# Nanobody design against ferrous iron uptake system protein A

Target, ferrous iron uptake system protein A from Flavobacteriales: MTLTVNKMKRGEKYLIKEVNTEMLPIKLLELGCLPGNEIKLVEIAPLGDPFYLIINDIHLAIRKEMGQYIEIEPCKSTTNE

Starting nanobody (VHH): QVQLVEYGGGSVQAGGYLRLSCVASGSISSLDWIGWYRQAPGKERELVASIFSDGSTNYADSVKGRFTISRDNAKNTVYLQMNSLKPEDTAVYYCAAFDVKKGYEPYWGQGTQVTVSS

Structure prediction before any mutation:
Amino acid sequence: MTLTVNKMKRGEKYLIKEVNTEMLPIKLLELGCLPGNEIKLVEIAPLGDPFYLIINDIHLAIRKEMGQYIEIEPCKSTTNE
Amino acid sequence: QVQLVEYGGGSVQAGGYLRLSCVASGSISSLDWIGWYRQAPGKERELVASIFSDGSTNYADSVKGRFTISRDNAKNTVYLQMNSLKPEDTAVYYCAAFDVKKGYEPYWGQGTQVTVSS
């Protein structure tokens, strides 16, 4: 089952697992919307769109429809790897 | 495309009040989100208060009950009323806004200094 940005709740933090580069604007990729980067949901607008995010300390806002193309996974454990 | 300018910063003693203004060069009614951040020396920039296009608001716990954000669409201005100021509120205050129809990154103002002395 695929977990995407659209399933995040306010305040949650995840890692980006995979992105659909065919559907995402190149600008989002350039801003750091790429596998391995941390992503945090800061706020969701009252109508559920858009999403206000932080990706590797870069503040961003994206439309909800873009979030479906950003697959996420839980952040790694605090234990040593 | 939108330019933001902050006004109203200054020095005040603890317990005092200030009102900050953020004046936009374009209509703020088209902006999805407008917020106030602050940054003290050596600290990260933190979100203090935000207001959405529908008028709903959000506040950091550290300022709830003391600060009020509001907007005046006719004047293209967002205000931050800061009451019961504390030395810990000393920071540069920044206005920020998102227009998701125009891009993904926020517009930032240049900031205004607020200094609260004990």
């Amino acid at each position: 089952m695929t977990l995407t940005v659209n399933k995040m709740k306010r305040g949650e933090k995840y890692l980006i697992k995979e992105v659909n580069t065919e559907m995402l604007p190149i600008k989002l990729l350039e801003l750091g919307c790429l596998p391995g980067n941390e992503i945090k949901l800061v706020e969701i607008a009252p109508l559920g769109d858009p999403f206000y995010l932080i990706i590797n300390d870069i503040h961003l806002a994206i439309r909800k429809e873009m979030g479906q193309y950003i697959e996420i996974e839980p952040c790694k454990s605090t234990t040593n790897e | 495309q939108v330019q933001l300018v902050e006004y109203g910063g200054g020095s005040v003693q603890a317990g005092g009040y200030l009102r900050l203004s953020c004046v936009a060069s374009g209509s703020i009614s088209s902006l999805d989100w407008i917020g106030w951040y602050r940054q003290a020396p050596g600290k990260e920039r933190e979100l203090v208060a935000s207001i959405f296009s529908d008028g709903s608001t959000n506040y950091a716990d550290s300022v709830k009950g003391r600060f009020t954000i509001s907007r005046d669409n006719a004047k293209n201005t967002v205000y931050l009323q800061m009451n019961s100021l504390k030395p810990e509120d000393t920071a540069v205050y920044y206005c920020a806004a998102f227009d998701v129809k125009k891009g993904y990154e926020p517009y930032w103002g240049q900031g205004t200094q607020v200094t609260v002395s004990s």

The site combines strands of the target, which carry E43, Y52 and the stretch from I58 to I62, with a helical patch at K27, L28 and L31. Loops add P25, A45, P46, P50 and R63. In the starting design, the nanobody's CDR1 and CDR2 face the region around target E43 and Y52, while CDR3 reaches across target H59 and A61 to the helix. Numbering is sequential along each chain and follows no antibody scheme.

All structures and outcomes here come from computation, and none from experiment. Each trial changes the incumbent, the best design up to that point, and is compared with it.

## Trial 1: F98L

Nanobody F98, in CDR3, rests against target Y52, L60 and A61. Replacing it with leucine greatly reduces predicted binding, and the starting design remains the incumbent.

The variant cannot be placed reliably on the target, so its contacts are unknown. Leucine is hydrophobic too, but it is smaller and has no flat face, which suggests that this spot needs the size or shape of a ring.

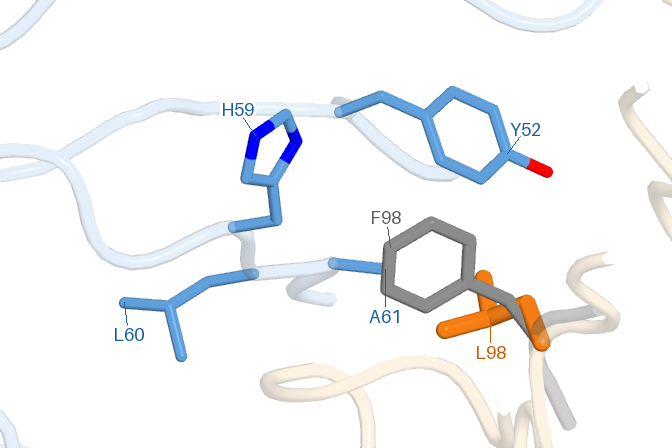
F98L is laid onto the incumbent's pose beside target Y52, H59, L60 and A61, with the old side chain gray, the new one orange and the target's residues blue. These views use one predicted model apiece and draw its polar contacts as dashes; the text goes by what most predictions agree on, which may be fewer bonds.

## Trial 2: F52Y + P106Q

Nanobody F52, in CDR2, lies against target E43, A45, P46 and Y52, and nanobody P106, in CDR3, touches target H59. With tyrosine and glutamine in their places, predicted binding is reduced, and neither change is kept.

No dependable model of the complex emerges. Both changes add a polar group where a nonpolar side chain meets the target. Burying such a group without a partner is costly, but either change could be responsible.

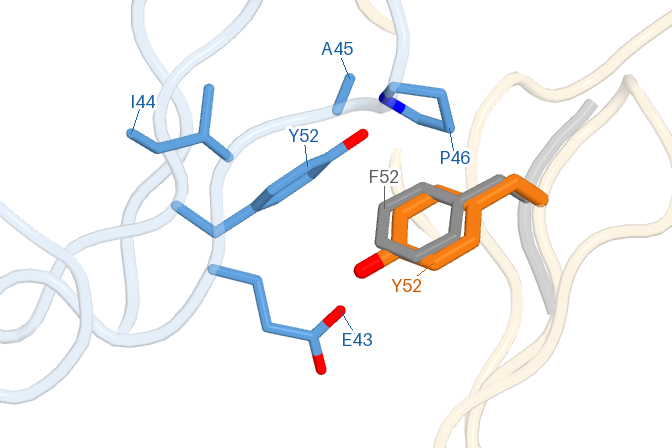
F52Y is laid onto the incumbent's pose near target E43, A45, P46 and Y52.

## Trial 3: V100D + K102Y

Both changes fall in CDR3, where V100 touches target P50 and R63, and K102 has no consistent partner. The pair reduces predicted binding and is dropped.

An aspartate might be expected to pair with target R63, but the binding mode is too uncertain to show whether it does. Its short side chain may fall short of the arginine, or the new tyrosine may disturb the loop.

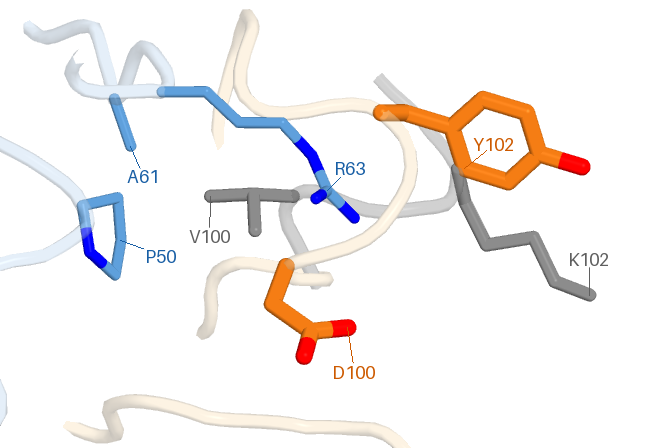
V100D and K102Y are shown with target P50, A61 and R63.

## Trial 4: D54Y

Nanobody D54 sits in CDR2 against target P46. Predicted binding is reduced when it becomes tyrosine, so the aspartate stays.

Aromatic rings often stack well on proline, yet this variant finds no well-defined position on the target. The ring may be too bulky for this part of the loop.

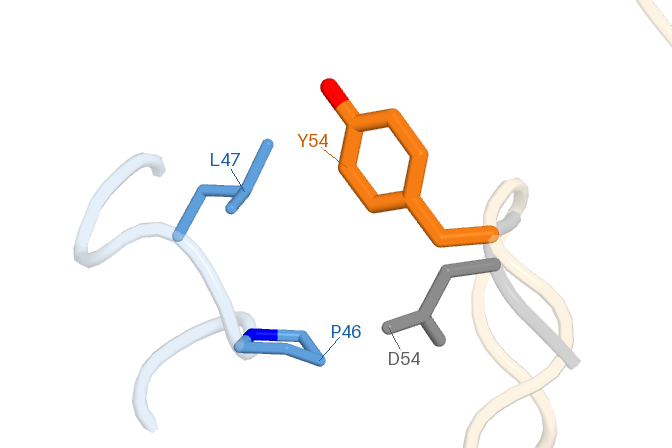
D54Y is shown next to target P46 and L47.

## Trial 5: W33M + P106L

Nanobody W33, in CDR1, hydrogen-bonds to target E43 and leans on target Y52, while P106 touches only target H59. Changed together, they improve predicted binding, and the variant becomes the incumbent.

M33 keeps the contact with target Y52 but gives up the hydrogen bond. L106 now meets target Y52, H59 and L60, and its backbone hydrogen-bonds to that of H59. Proline has no backbone NH, so replacing it plausibly lets CDR3 pair with the target strand while the leucine covers more surface. Elsewhere, nanobody Y37 loses its hydrogen bond to target H59, F98 leaves target L60, and V100 leaves target P50. Neither change is tested alone, so the gain belongs to the pair.

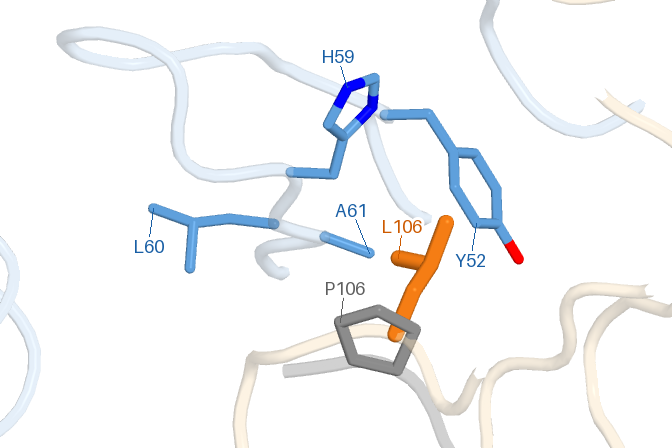
P106L is shown against target Y52, H59, L60 and A61.

## Trial 6: K101R

Nanobody K101 lies in CDR3 and makes no lasting contact with the target. Arginine here improves predicted binding and is carried forward.

R101 has no regular partner on the target either, and the charge is the same. The contacts do not explain this gain.

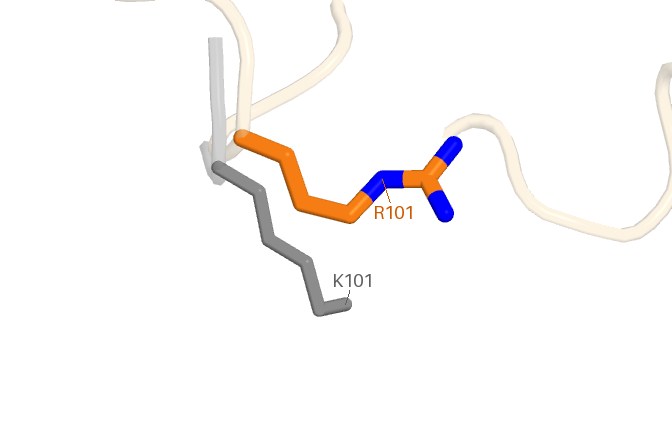
K101R is shown with no target residue near enough to be drawn.

## Trial 7: S50H + Y104I

Nanobody S50, in CDR2, hydrogen-bonds to target E43. Y104, in CDR3, spreads over target P25, K27, L28, L31 and M66 and forms a backbone hydrogen bond with target A61. The double change brings a large reduction in predicted binding, and the incumbent stands.

H50 touches target E43 without hydrogen-bonding to it. I104 keeps the backbone bond and the contacts with target K27, L28 and L31, but no longer reaches P25 or M66. Nearby, nanobody F52 loses touch with target E43, while nanobody N58 comes against E43 and loses a hydrogen bond to target R10. A disrupted polar arrangement around the glutamate, poorer coverage of the helical patch, or both could account for the result.

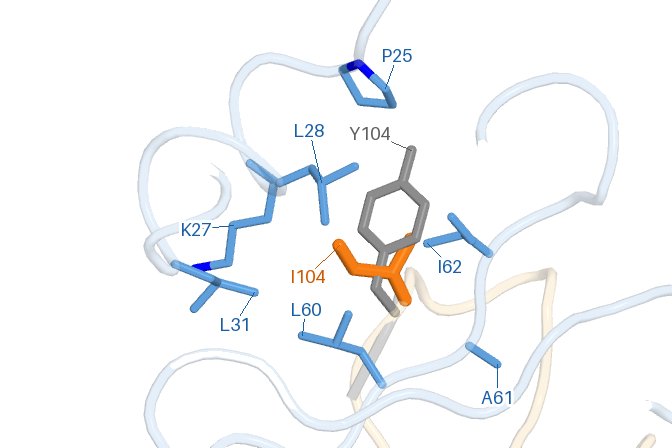
Y104I is shown among target P25, K27, L28, L31 and A61.

## Trial 8: I34V

Nanobody I34, in CDR1, has no persistent contact with the target, and valine is just one carbon smaller. Predicted binding is sharply reduced, so isoleucine is retained.

The variant has no trustworthy placement, and no direct contact accounts for the loss. This position usually points into a nanobody's core, so the isoleucine may help to hold the binding loops in shape.

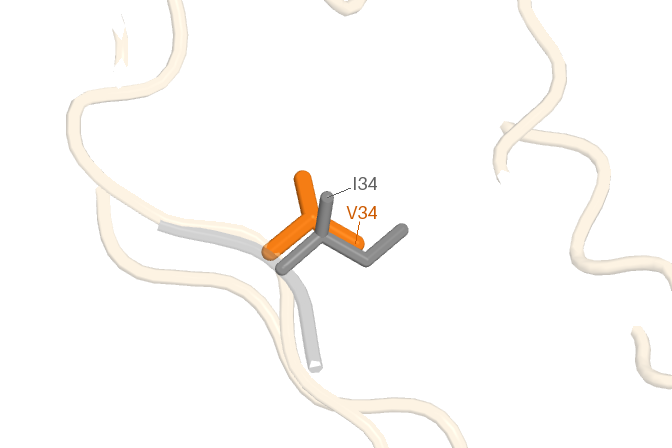
I34V is shown with no target residue close enough to appear.

## Trial 9: V100E

In the incumbent, V100 of CDR3 no longer touches the target consistently. A glutamate in its place improves predicted binding, making this variant the new incumbent.

E100 lies against target R63 and forms a salt bridge with it. That charge pair is the likely source of the gain, and it comes despite the loss of nanobody N58's hydrogen bond to target R10 and Y104's contact with target M66. Glutamate reaches one carbon farther than the aspartate of trial 3, which may matter, although that variant also carried K102Y and had a different background.

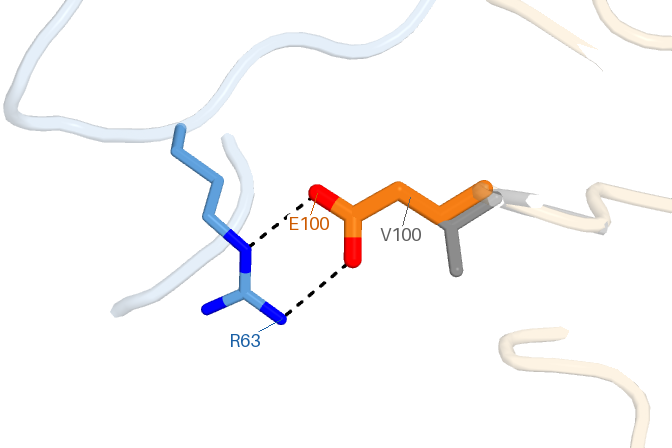
V100E is shown beside target R63.

## Trial 10: F98I + R101K

Nanobody F98 now contacts target Y52 and A61, while R101 has no stable partner. Changing the first to isoleucine and returning the second to lysine reduces predicted binding by a wide margin. Both changes are discarded.

The prediction does not settle on a binding mode. R101K undoes an earlier gain, and F98I removes the ring just as F98L does, so both probably contribute.

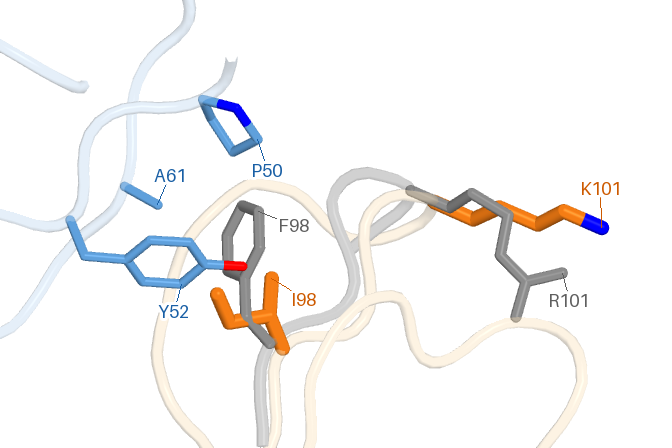
F98I and R101K are laid onto the incumbent's pose near target P50, Y52 and A61.

## Trial 11: M33G

Nanobody M33, in CDR1, rests on target Y52, and glycine removes its side chain entirely. The result is a steep reduction in predicted binding, and methionine stays.

The complex cannot be modelled with any certainty. Tryptophan and methionine both cover target Y52, whereas glycine would probably leave a gap and make the backbone more flexible.

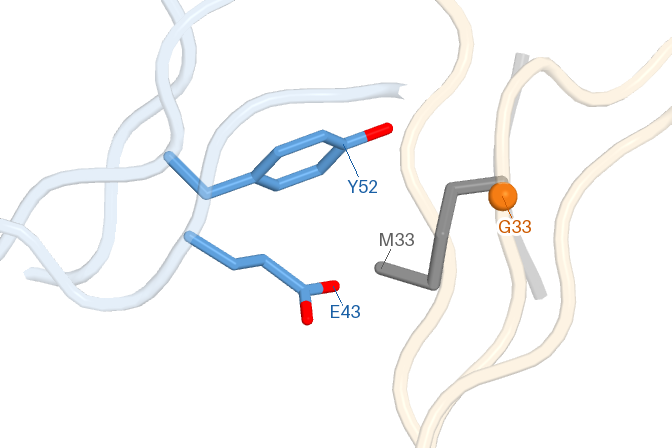
M33G is shown near target E43 and Y52.

## Trial 12: D54L + Y104F

Nanobody D54 touches target P46. Y104 covers target P25, K27, L28 and L31, with its backbone bonded to target A61. This pair leaves predicted binding essentially unchanged, and the incumbent is kept.

L54 makes no regular contact. F104 preserves the tyrosine's contacts, including the backbone bond, and adds target I62 and M66. The ring therefore seems to matter more than the hydroxyl on this largely hydrophobic patch. A gain at one position could, however, be masking a loss at the other.

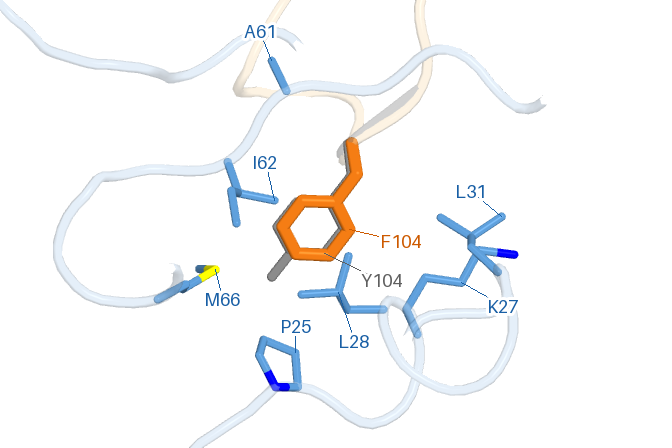
Y104F is shown among target P25, K27, L28, L31, I62 and M66.

## Trial 13: F98S + E105F

In CDR3, F98 lies against target Y52 and A61, and E105 against target L31 and I58. Predicted binding is greatly reduced with serine and phenylalanine at these positions, and neither is adopted.

No reliable structure of the complex results. Phenylalanine looks like a reasonable match for the hydrophobic neighbors of position 105, but its effect cannot be separated from that of F98S. Given the other replacements of F98, losing that ring may be explanation enough.

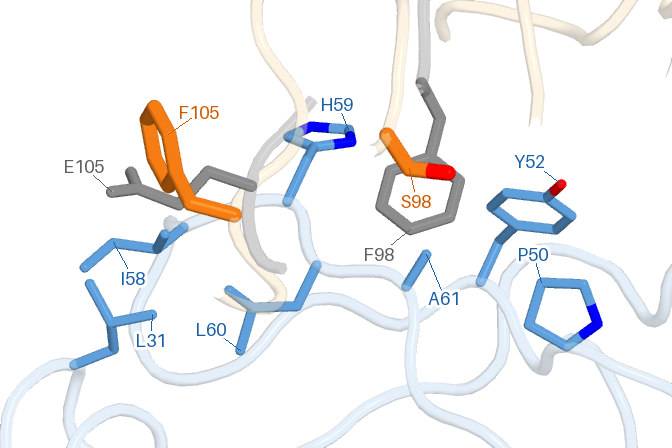
F98S and E105F are shown with target L31, Y52, I58, H59 and A61.

## Trial 14: L106E

Nanobody L106 nestles against target Y52, H59 and L60 and shares a backbone hydrogen bond with H59. Glutamate here causes a large reduction in predicted binding, so leucine remains.

Where this variant sits on the target is unclear. Glutamate could in principle make the same backbone bond, so the likelier problem is a charge pushed into a mostly nonpolar contact.

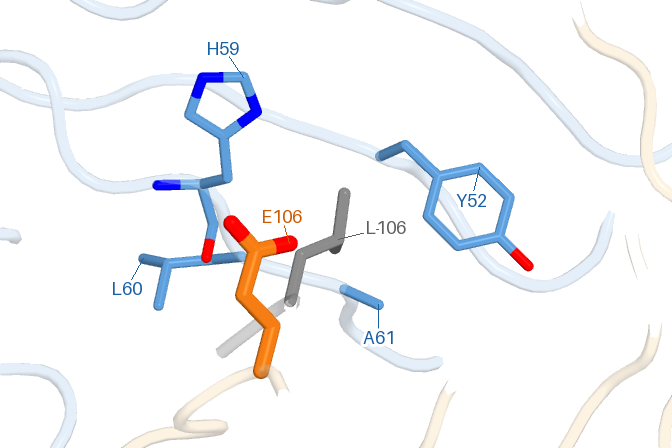
L106E is shown beside target Y52, H59, L60 and A61.

## Trial 15: L106F

The same leucine, lying against target Y52, H59 and L60, becomes phenylalanine. Predicted binding is reduced, though less than with glutamate, and the incumbent holds.

F106 touches the same residues and keeps the backbone bond to target H59, so the contacts alone do not explain the difference. A rigid, larger ring may fit the space less well than leucine does.

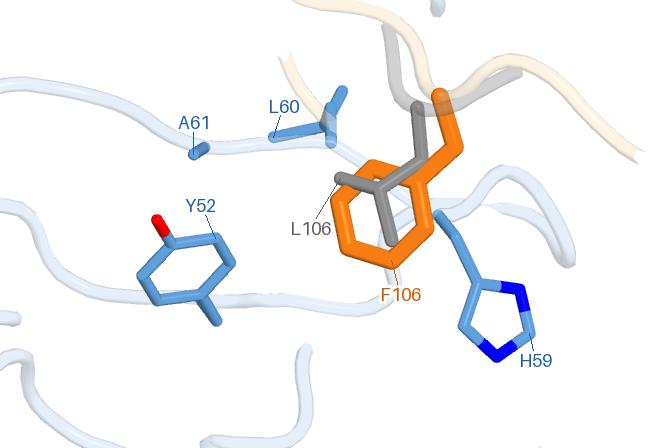
L106F is shown against target Y52, H59, L60 and A61.

## Trial 16: E105D + L106I

Nanobody E105 contacts target L31 and I58, and its neighbor L106 contacts target Y52, H59 and L60. Both changes are chemically conservative. Together they strongly reduce predicted binding and are not carried forward.

I106 retains the leucine's partners and its backbone bond. D105 only grazes target K27, L31 and H59, and the contact with I58 is gone. The shorter side chain may lose useful packing while drawing its charge toward a hydrophobic surface. Isoleucine's branch close to the backbone could also worsen the fit.

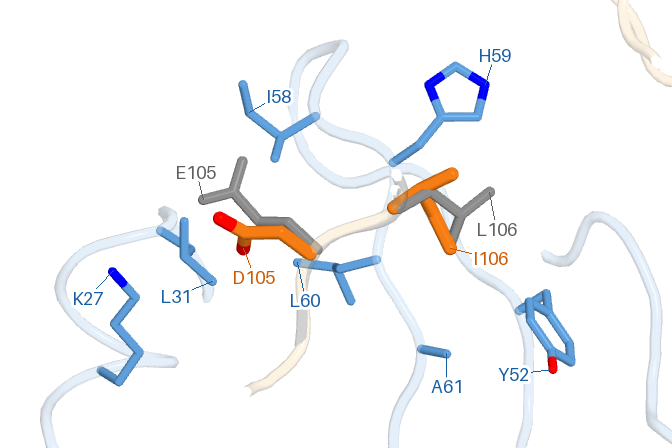
E105D and L106I are shown with target K27, L31, Y52, I58, H59 and L60.

## The final design

The best design overall comes from trial 9 and carries W33M + V100E + K101R + P106L. Its predicted binding is greatly improved over the start, and its interface is modelled with confidence.

Final sequence: QVQLVEYGGGSVQAGGYLRLSCVASGSISSLDMIGWYRQAPGKERELVASIFSDGSTNYADSVKGRFTISRDNAKNTVYLQMNSLKPEDTAVYYCAAFDERKGYELYWGQGTQVTVSS

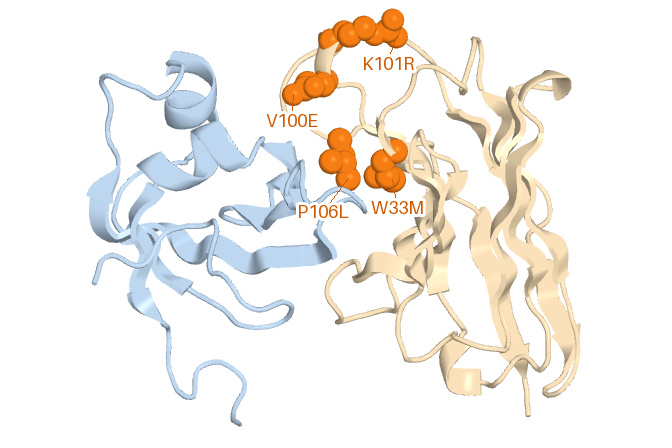
The whole final complex is shown with the target pale blue, the nanobody pale orange and the side chains that differ from the start as orange spheres.

## What this target wants from a binder

The predictions favor a CDR3 that lies along the target strand, with backbone hydrogen bonds from nanobody position 104 to target A61 and from 106 to target H59. Around target Y52 they favor nonpolar side chains of the right shape: phenylalanine at 98, leucine at 106 and methionine at 33. The helical patch appears to suit an aromatic ring at 104, either tyrosine or phenylalanine, with glutamate retained at 105.

Target R63 is well matched by glutamate at nanobody position 100. Target E43 takes hydrogen bonds from nanobody S50 and N58, with F52 alongside. The framework also takes part in the final model: E44 forms a salt bridge with target K40, L47 meets target V42 and E43, and Y37 and W108 touch target H59. None of these framework positions is varied in the trials. Arginine at 101 and isoleucine at 34 are favored without any consistent contact.

On the nanobody, the predictions argue against removing the ring at 98, stripping the side chain from 33, shortening I34, placing tyrosine at 54, or putting glutamate or phenylalanine at 106. S50H + Y104I and E105D + L106I are also disfavored, though only as pairs.